Side chains at the interface between a minibinder and a MafI family immunity protein

A helical tyrosine, with hydrophobic neighbours and a fringe of acidic residues, was the most distinctive feature of the binding site on this MafI family immunity protein from Rhizobium. Variants of a 94-residue minibinder were compared against it. All structures and binding changes described here were computed, and none was checked by experiment.

Target sequence: MPRGQTSDDFEPIDQFVRSVMSRADLDAESVEAIGLYLDNREYEMAFEGLFLELIKSRKTIKLNASECIGMARQLKLDKETVFDHQFWSKFETYLHDMPK

Starting binder sequence: SKEEEAAVKTLQNTLVAFQSVAKRLVPAAGRAEGKEGGEEKKEEVLKQLLEIFDTARELILSALSAGRISAKQAGELLIWANAAESAFINNLLN

A model of the two together, with the target as the first chain:
Amino acid sequence: MPRGQTSDDFEPIDQFVRSVMSRADLDAESVEAIGLYLDNREYEMAFEGLFLELIKSRKTIKLNASECIGMARQLKLDKETVFDHQFWSKFETYLHDMPK
Amino acid sequence: SKEEEAAVKTLQNTLVAFQSVAKRLVPAAGRAEGKEGGEEKKEEVLKQLLEIFDTARELILSALSAGRISAKQAGELLIWANAAESAFINNLLN
């Protein structure tokens, strides 16, 4: 959990991640794990985990790239990743390749 | 059962807490990379990651042995623990 910030600062990210999961038809195990990260206010894990699953499963859904980048930078995932040190390049490539 | 689902939920939340600890250890090792003692720091963090996930697996297996969760539930939790461990170790070493 990012230090020095309240959970209200991350409510839009919580809502975004849950909304994307409801649309993306991800594996039930992934949905459950990401939900648990959110329930425990682990927003970096939830956001990075979500996009790693979208990339891995080749799920293409319509997302606002600027909004996604803004949230990821709020979580500082452009500077420090949780699961994958190559996350930022994979994430930017995924957003570039999204269908319109 | 309701009792099994509550036990699974408790173990799930515990596994997230262990991942939270792992998350904080790996960046500290990365900041030490290239400095004197940086390789020793990576080795220390690797040891800590292994211990964290050994403890997580012990808790899951203890719950299974006690009959608090099913074999299917234990298997799913172990798969998650092992996948998380692999991710954090890979992020540490690569």

That tyrosine, target Y37, met V16 and Q19 from binder helix 1 and W80 from binder helix 3. Helix 1 also paired K9, K23 and R31 with target carboxylates, while A87, F88 and N91 of helix 3 rested on the target loop carrying V82, F83 and H85. Each trial made one mutation in the incumbent, the best design up to that point, and was judged against it.

1. On a quick pass, F88Y seemed to hurt predicted binding badly. Binder F88, in helix 3, lay against target V82 and F83, and the tyrosine kept both contacts, so the contacts alone did not explain the loss. The added hydroxyl may have been costly to bury in a nonpolar patch. The starting design remained the incumbent.

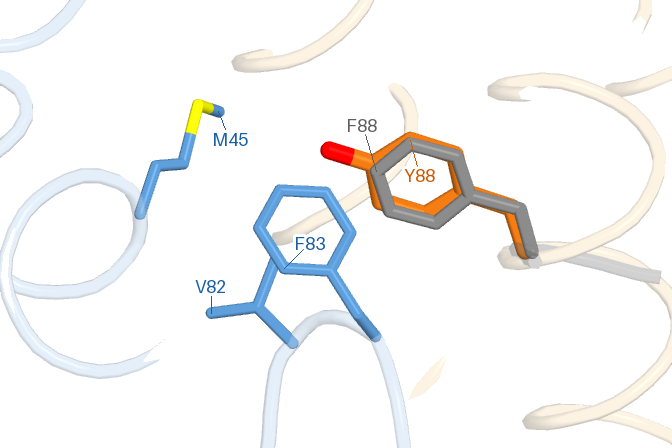
F88Y, with the old side chain in gray, the new one in orange, and target M45, V82 and F83 in blue. Throughout, dashed lines are the polar contacts of just the one model drawn; only those that persist from model to model count as bonds in the text.

2. The sequence containing W80F was predicted to bind about as tightly as the incumbent. The helix 3 tryptophan covered target A33, L36 and Y37 and hydrogen-bonded to Y37. Phenylalanine covered the same residues without that bond, which suggested that aromatic packing mattered more than the indole NH. The mutation was not carried forward.

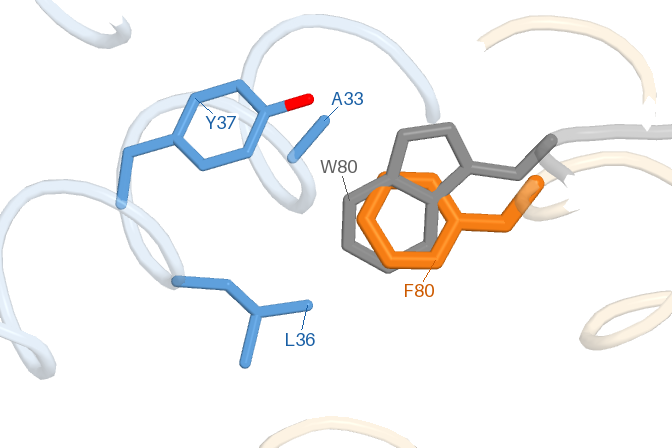
W80F beside target A33, L36 and Y37.

3. Variant N91Y was classed as strongly affinity-lowering in the prediction. Near the end of helix 3, binder N91 hydrogen-bonded to the backbone of target V82 and H85 and leaned on F83 and H85. With tyrosine, the binder could not be placed reliably, so its new contacts were unknown. A large ring may not have fitted so close to the loop.

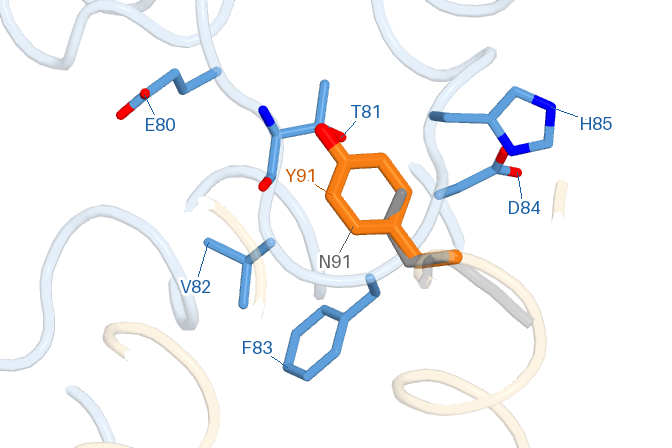
N91Y overlaid on the incumbent's pose, with the target stretch from E80 to H85.

4. W80M appeared to hurt modelled binding severely. No dependable complex emerged to show whether methionine could cover target A33, L36 and Y37 as tryptophan had. Since phenylalanine had been tolerated, hydrophobicity alone was probably insufficient: this surface seemed to suit a broad, rigid ring better than a thin, flexible chain.

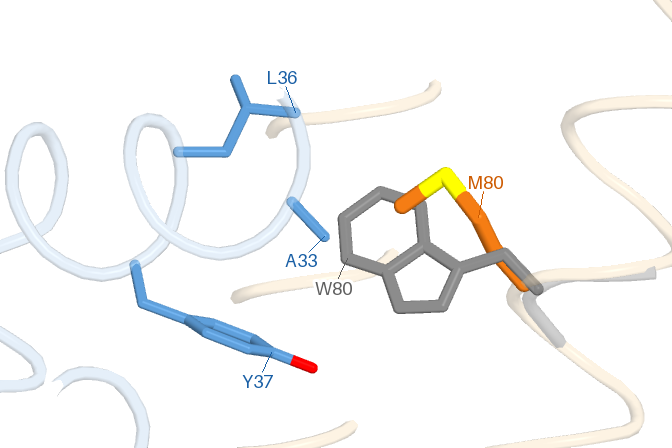
W80M superimposed on the incumbent's pose, near target A33, L36 and Y37.

5. The sequence containing N91L was computed to bind far more loosely. Leucine had no side-chain groups for asparagine's hydrogen bonds to the target V82 and H85 backbone, and the variant's binding mode was uncertain. Like tyrosine, it may have crowded the loop, pressing nonpolar bulk against polar backbone atoms. These trials could not separate crowding from the loss of the bonds.

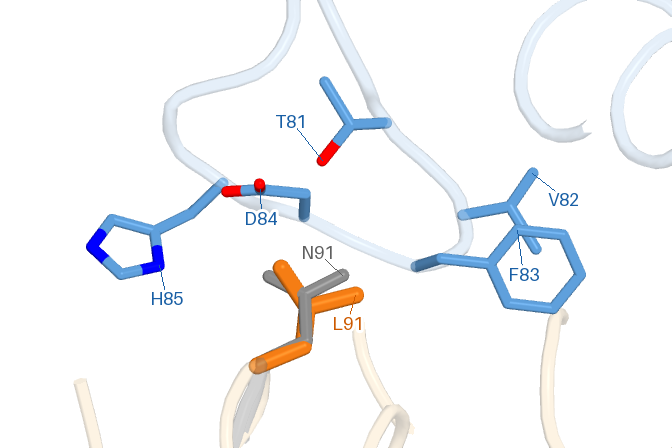
N91L laid onto the incumbent's pose, with target residues T81 through H85.

6. Variant F88V was marked as sharply lowering predicted affinity. The phenylalanine ring had reached target V82 and F83, whereas the valine variant had no well-defined placement. A short, beta-branched residue probably left that space underfilled, and it was also less suited to a helix. Together with F88Y, this pointed to a close match between phenylalanine and the patch.

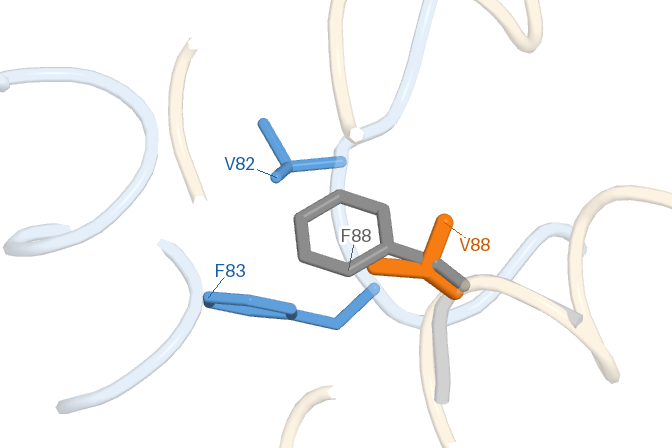
F88V in the incumbent's pose, next to target V82 and F83.

7. At first look, G30K seemed to help predicted binding. Binder G30, in helix 1, had made no lasting contact with the target. Lysine only grazed target H85, and the backbone hydrogen bond from binder N94 to H85 disappeared, so direct contacts hardly accounted for the gain. Replacing glycine may have steadied the helix, or the positive charge may have complemented the acidic target. The G30K variant became the incumbent.

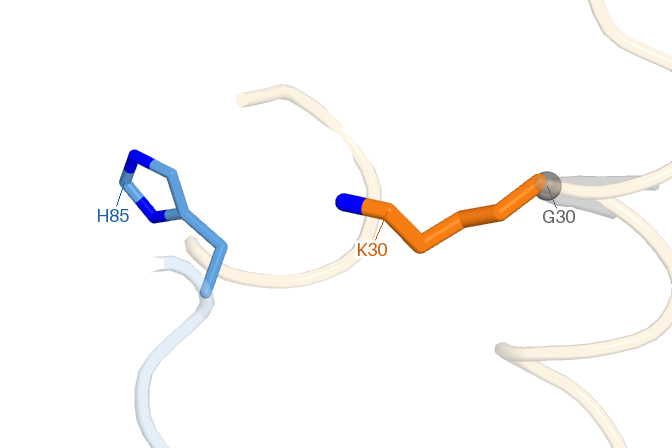
G30K shown with target H85.

8. The sequence containing K9F was expected to bind much more weakly than the new incumbent. Early in helix 1, binder K9 laid its aliphatic stem against target L36 and formed a salt bridge with D39. The phenylalanine variant gave no trustworthy arrangement. A rigid, uncharged ring was plausibly a poor match for a spot where nonpolar surface bordered an acid.

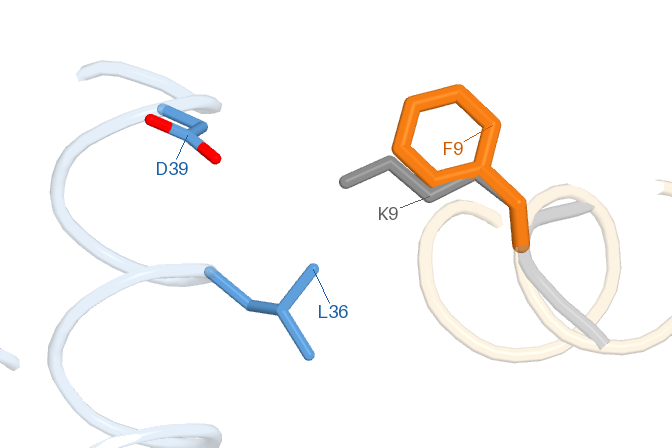
K9F overlaid on the incumbent's pose, with target L36 and D39.

9. Variant V16L was rated as greatly reducing computed affinity. Binder V16, midway along helix 1, nestled among target L36, Y37 and N40, but the leucine variant could not be positioned with confidence. Although the exchange preserved hydrophobic character, the longer side chain may have held the two helices apart where they needed to approach closely.

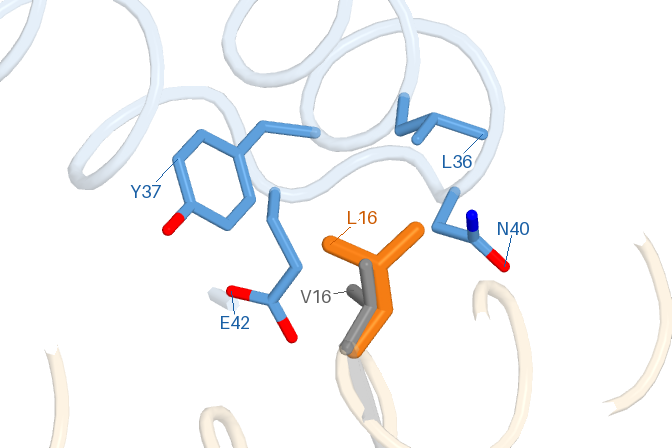
V16L placed in the incumbent's pose, among target L36, Y37, N40 and E42.

10. K9Y looked very harmful to predicted binding. Lysine's contacts with target L36 and D39 gave way to an unresolved interface, as they had with phenylalanine. Adding a hydroxyl to the ring brought no rescue, so the position seemed to favor flexibility, positive charge or both.

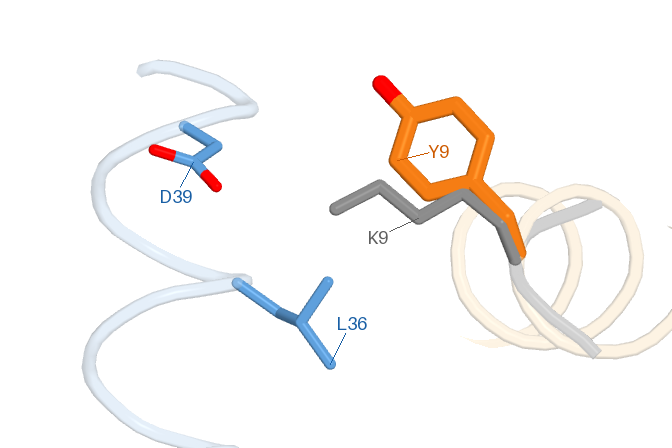
K9Y superimposed on the incumbent's pose, beside target L36 and D39.

11. The sequence containing Q12R was predicted to hold the target far more loosely. Binder Q12, in helix 1, hydrogen-bonded to target E32 and touched L36. Arginine lay against both and formed a salt bridge with E32, but binder K9 lost its bridge to target D39. The longer, charged side chain may have disturbed the lysine one turn away, although this exchange of contacts did not clearly explain so large a drop. A new salt bridge was no guarantee of improvement.

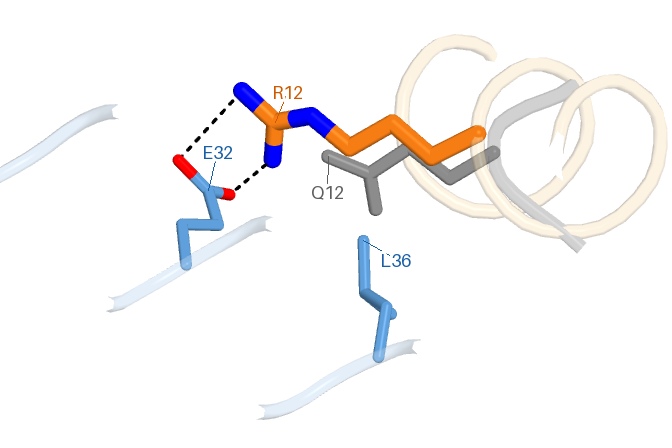
Q12R with target E32 and L36.

12. Variant A87Y was annotated as strongly affinity-lowering in the calculation. The methyl group of binder A87, in helix 3, sat directly against target F83. With tyrosine there, no convincing complex was found. The likeliest reading was steric, with too little room between the helix and the target loop for a ring.

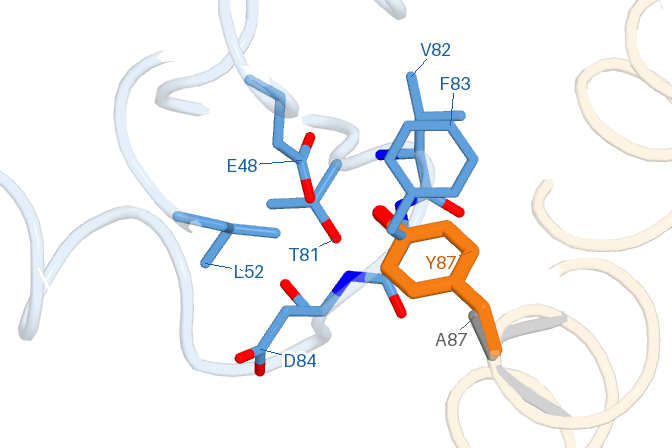
A87Y laid onto the incumbent's pose, with target E48, L52 and T81 through D84.

13. A brief look at A87L suggested that it hurt modelled binding, though less than A87Y had. Leucine retained alanine's contact with target F83, but binder K23 came away from target M45, and binder W80 lost its hydrogen bond to target Y37. Extra bulk may have shifted the whole binder. Both mutations at this position were consistent with a tight space, and alanine stayed.

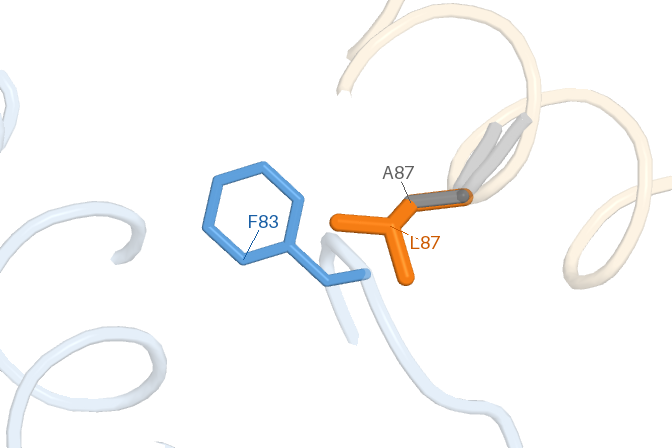
A87L next to target F83.

14. The sequence containing S20T was computed to bind much less tightly. Binder S20, in helix 1, hydrogen-bonded to target E42. Threonine still offered a hydroxyl, yet the variant's position on the target was too uncertain to interpret. Its extra methyl may have crowded the interface or turned the hydroxyl away from its partner.

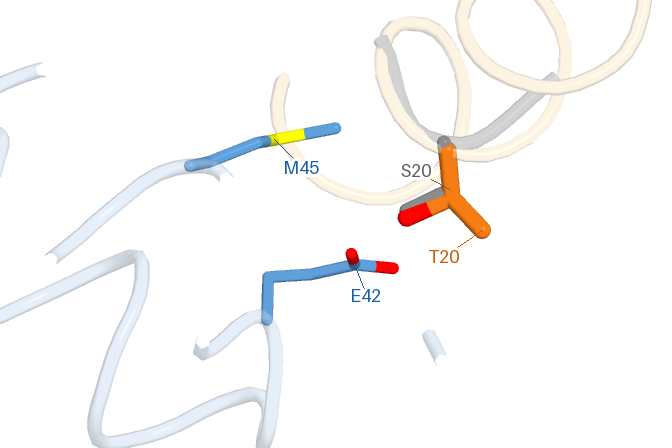
S20T in the incumbent's pose, near target E42 and M45.

15. Variant P27K was classed as affinity-enhancing in the prediction. Binder P27, in helix 1, had rested against target E80. Lysine preserved that contact and added a salt bridge to target E44. Charge complementarity was a plausible cause, and removing a proline may also have relieved strain in the helix, but the trial did not distinguish the two. P27K joined G30K in the incumbent.

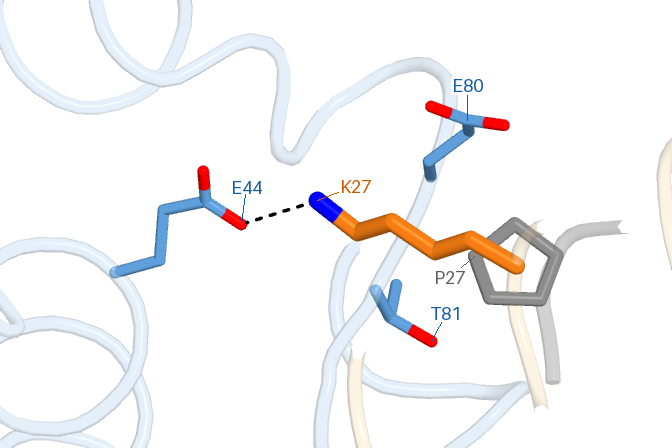
P27K with target E44, E80 and T81.

16. N91A seemed roughly neutral for predicted binding. In this incumbent, binder N91 hydrogen-bonded to the backbone of target T81 and V82 and touched F83 and H85, whereas alanine kept only the F83 contact. Binder N94 regained its backbone hydrogen bond to target H85. Binder K23 and A87 lost their packing against target M45 and F83, respectively, and binder W80 lost its bond to target Y37. The asparagine's hydrogen bonds thus appeared dispensable, making bulk the likelier problem with tyrosine and leucine, although those were tested in the starting design. The incumbent kept N91.

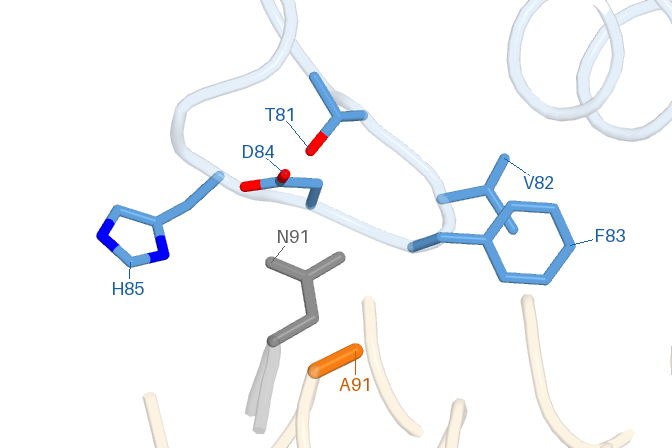
N91A alongside target residues T81 through H85.

17. The sequence containing Q19D was expected to bind far more loosely. Binder Q19, in helix 1, hydrogen-bonded to target Y37 and lay across Y37 and M45. The aspartate variant yielded no reliable model of the complex. Its shorter side chain probably could not span the same distance, and its negative charge may have been repelled by the acidic surface. The mutation was not kept.

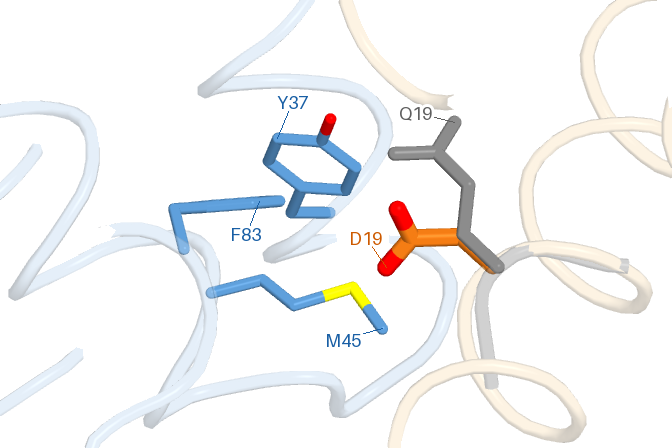
Q19D overlaid on the incumbent's pose, with target Y37, M45 and F83.

The best design of the series carried G30K and P27K. It ranked far above the start in predicted binding, and its interface was modelled with confidence.

Final binder sequence: SKEEEAAVKTLQNTLVAFQSVAKRLVKAAKRAEGKEGGEEKKEEVLKQLLEIFDTARELILSALSAGRISAKQAGELLIWANAAESAFINNLLN

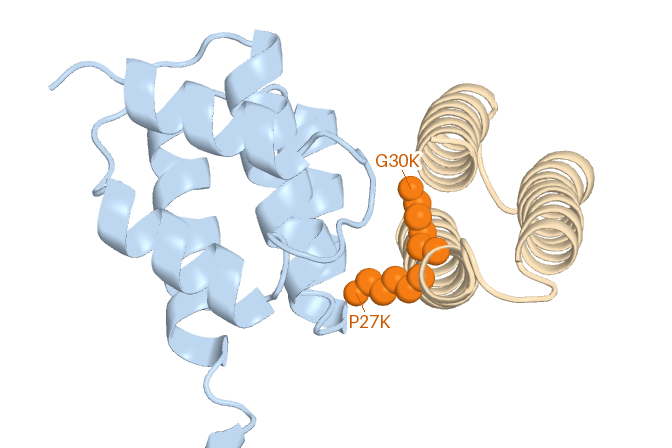
The whole final complex, with the target in pale blue, the binder in pale orange, and the side chains from P27K and G30K as orange spheres.

The predictions favored a binder with a closely fitted core. On helix 3, that meant an aromatic ring, tryptophan or phenylalanine, at position 80 over target A33, L36 and Y37, and phenylalanine at 88 against target V82 and F83. Beside the target loop, small residues were preferred: alanine at 87, and asparagine or alanine at 91. On helix 1, the favored residues were valine at 16, glutamine at 12 and 19, and serine at 20, the polar ones bonding to target E32, Y37 and E42, respectively.

Around that core, the predictions favored lysine at binder positions 9, 27 and 30, although K30 had no steady target contact in the final model and K9 retained only its packing against target L36. Binder K23 and R31 paired with target acids and binder N13 bonded to target N40, but none was varied. Nor was binder E76, which sat near the like charge of target E29.

The changes to avoid, by these predictions, were extra bulk at binder positions 16, 20, 87 and 91, methionine at 80, tyrosine or valine at 88, aromatic rings at 9, and aspartate at 19. Even on this acidic target, added positive charge depended on placement: it was favored late in helix 1, where lysine replaced proline and glycine, and disfavored as arginine at 12.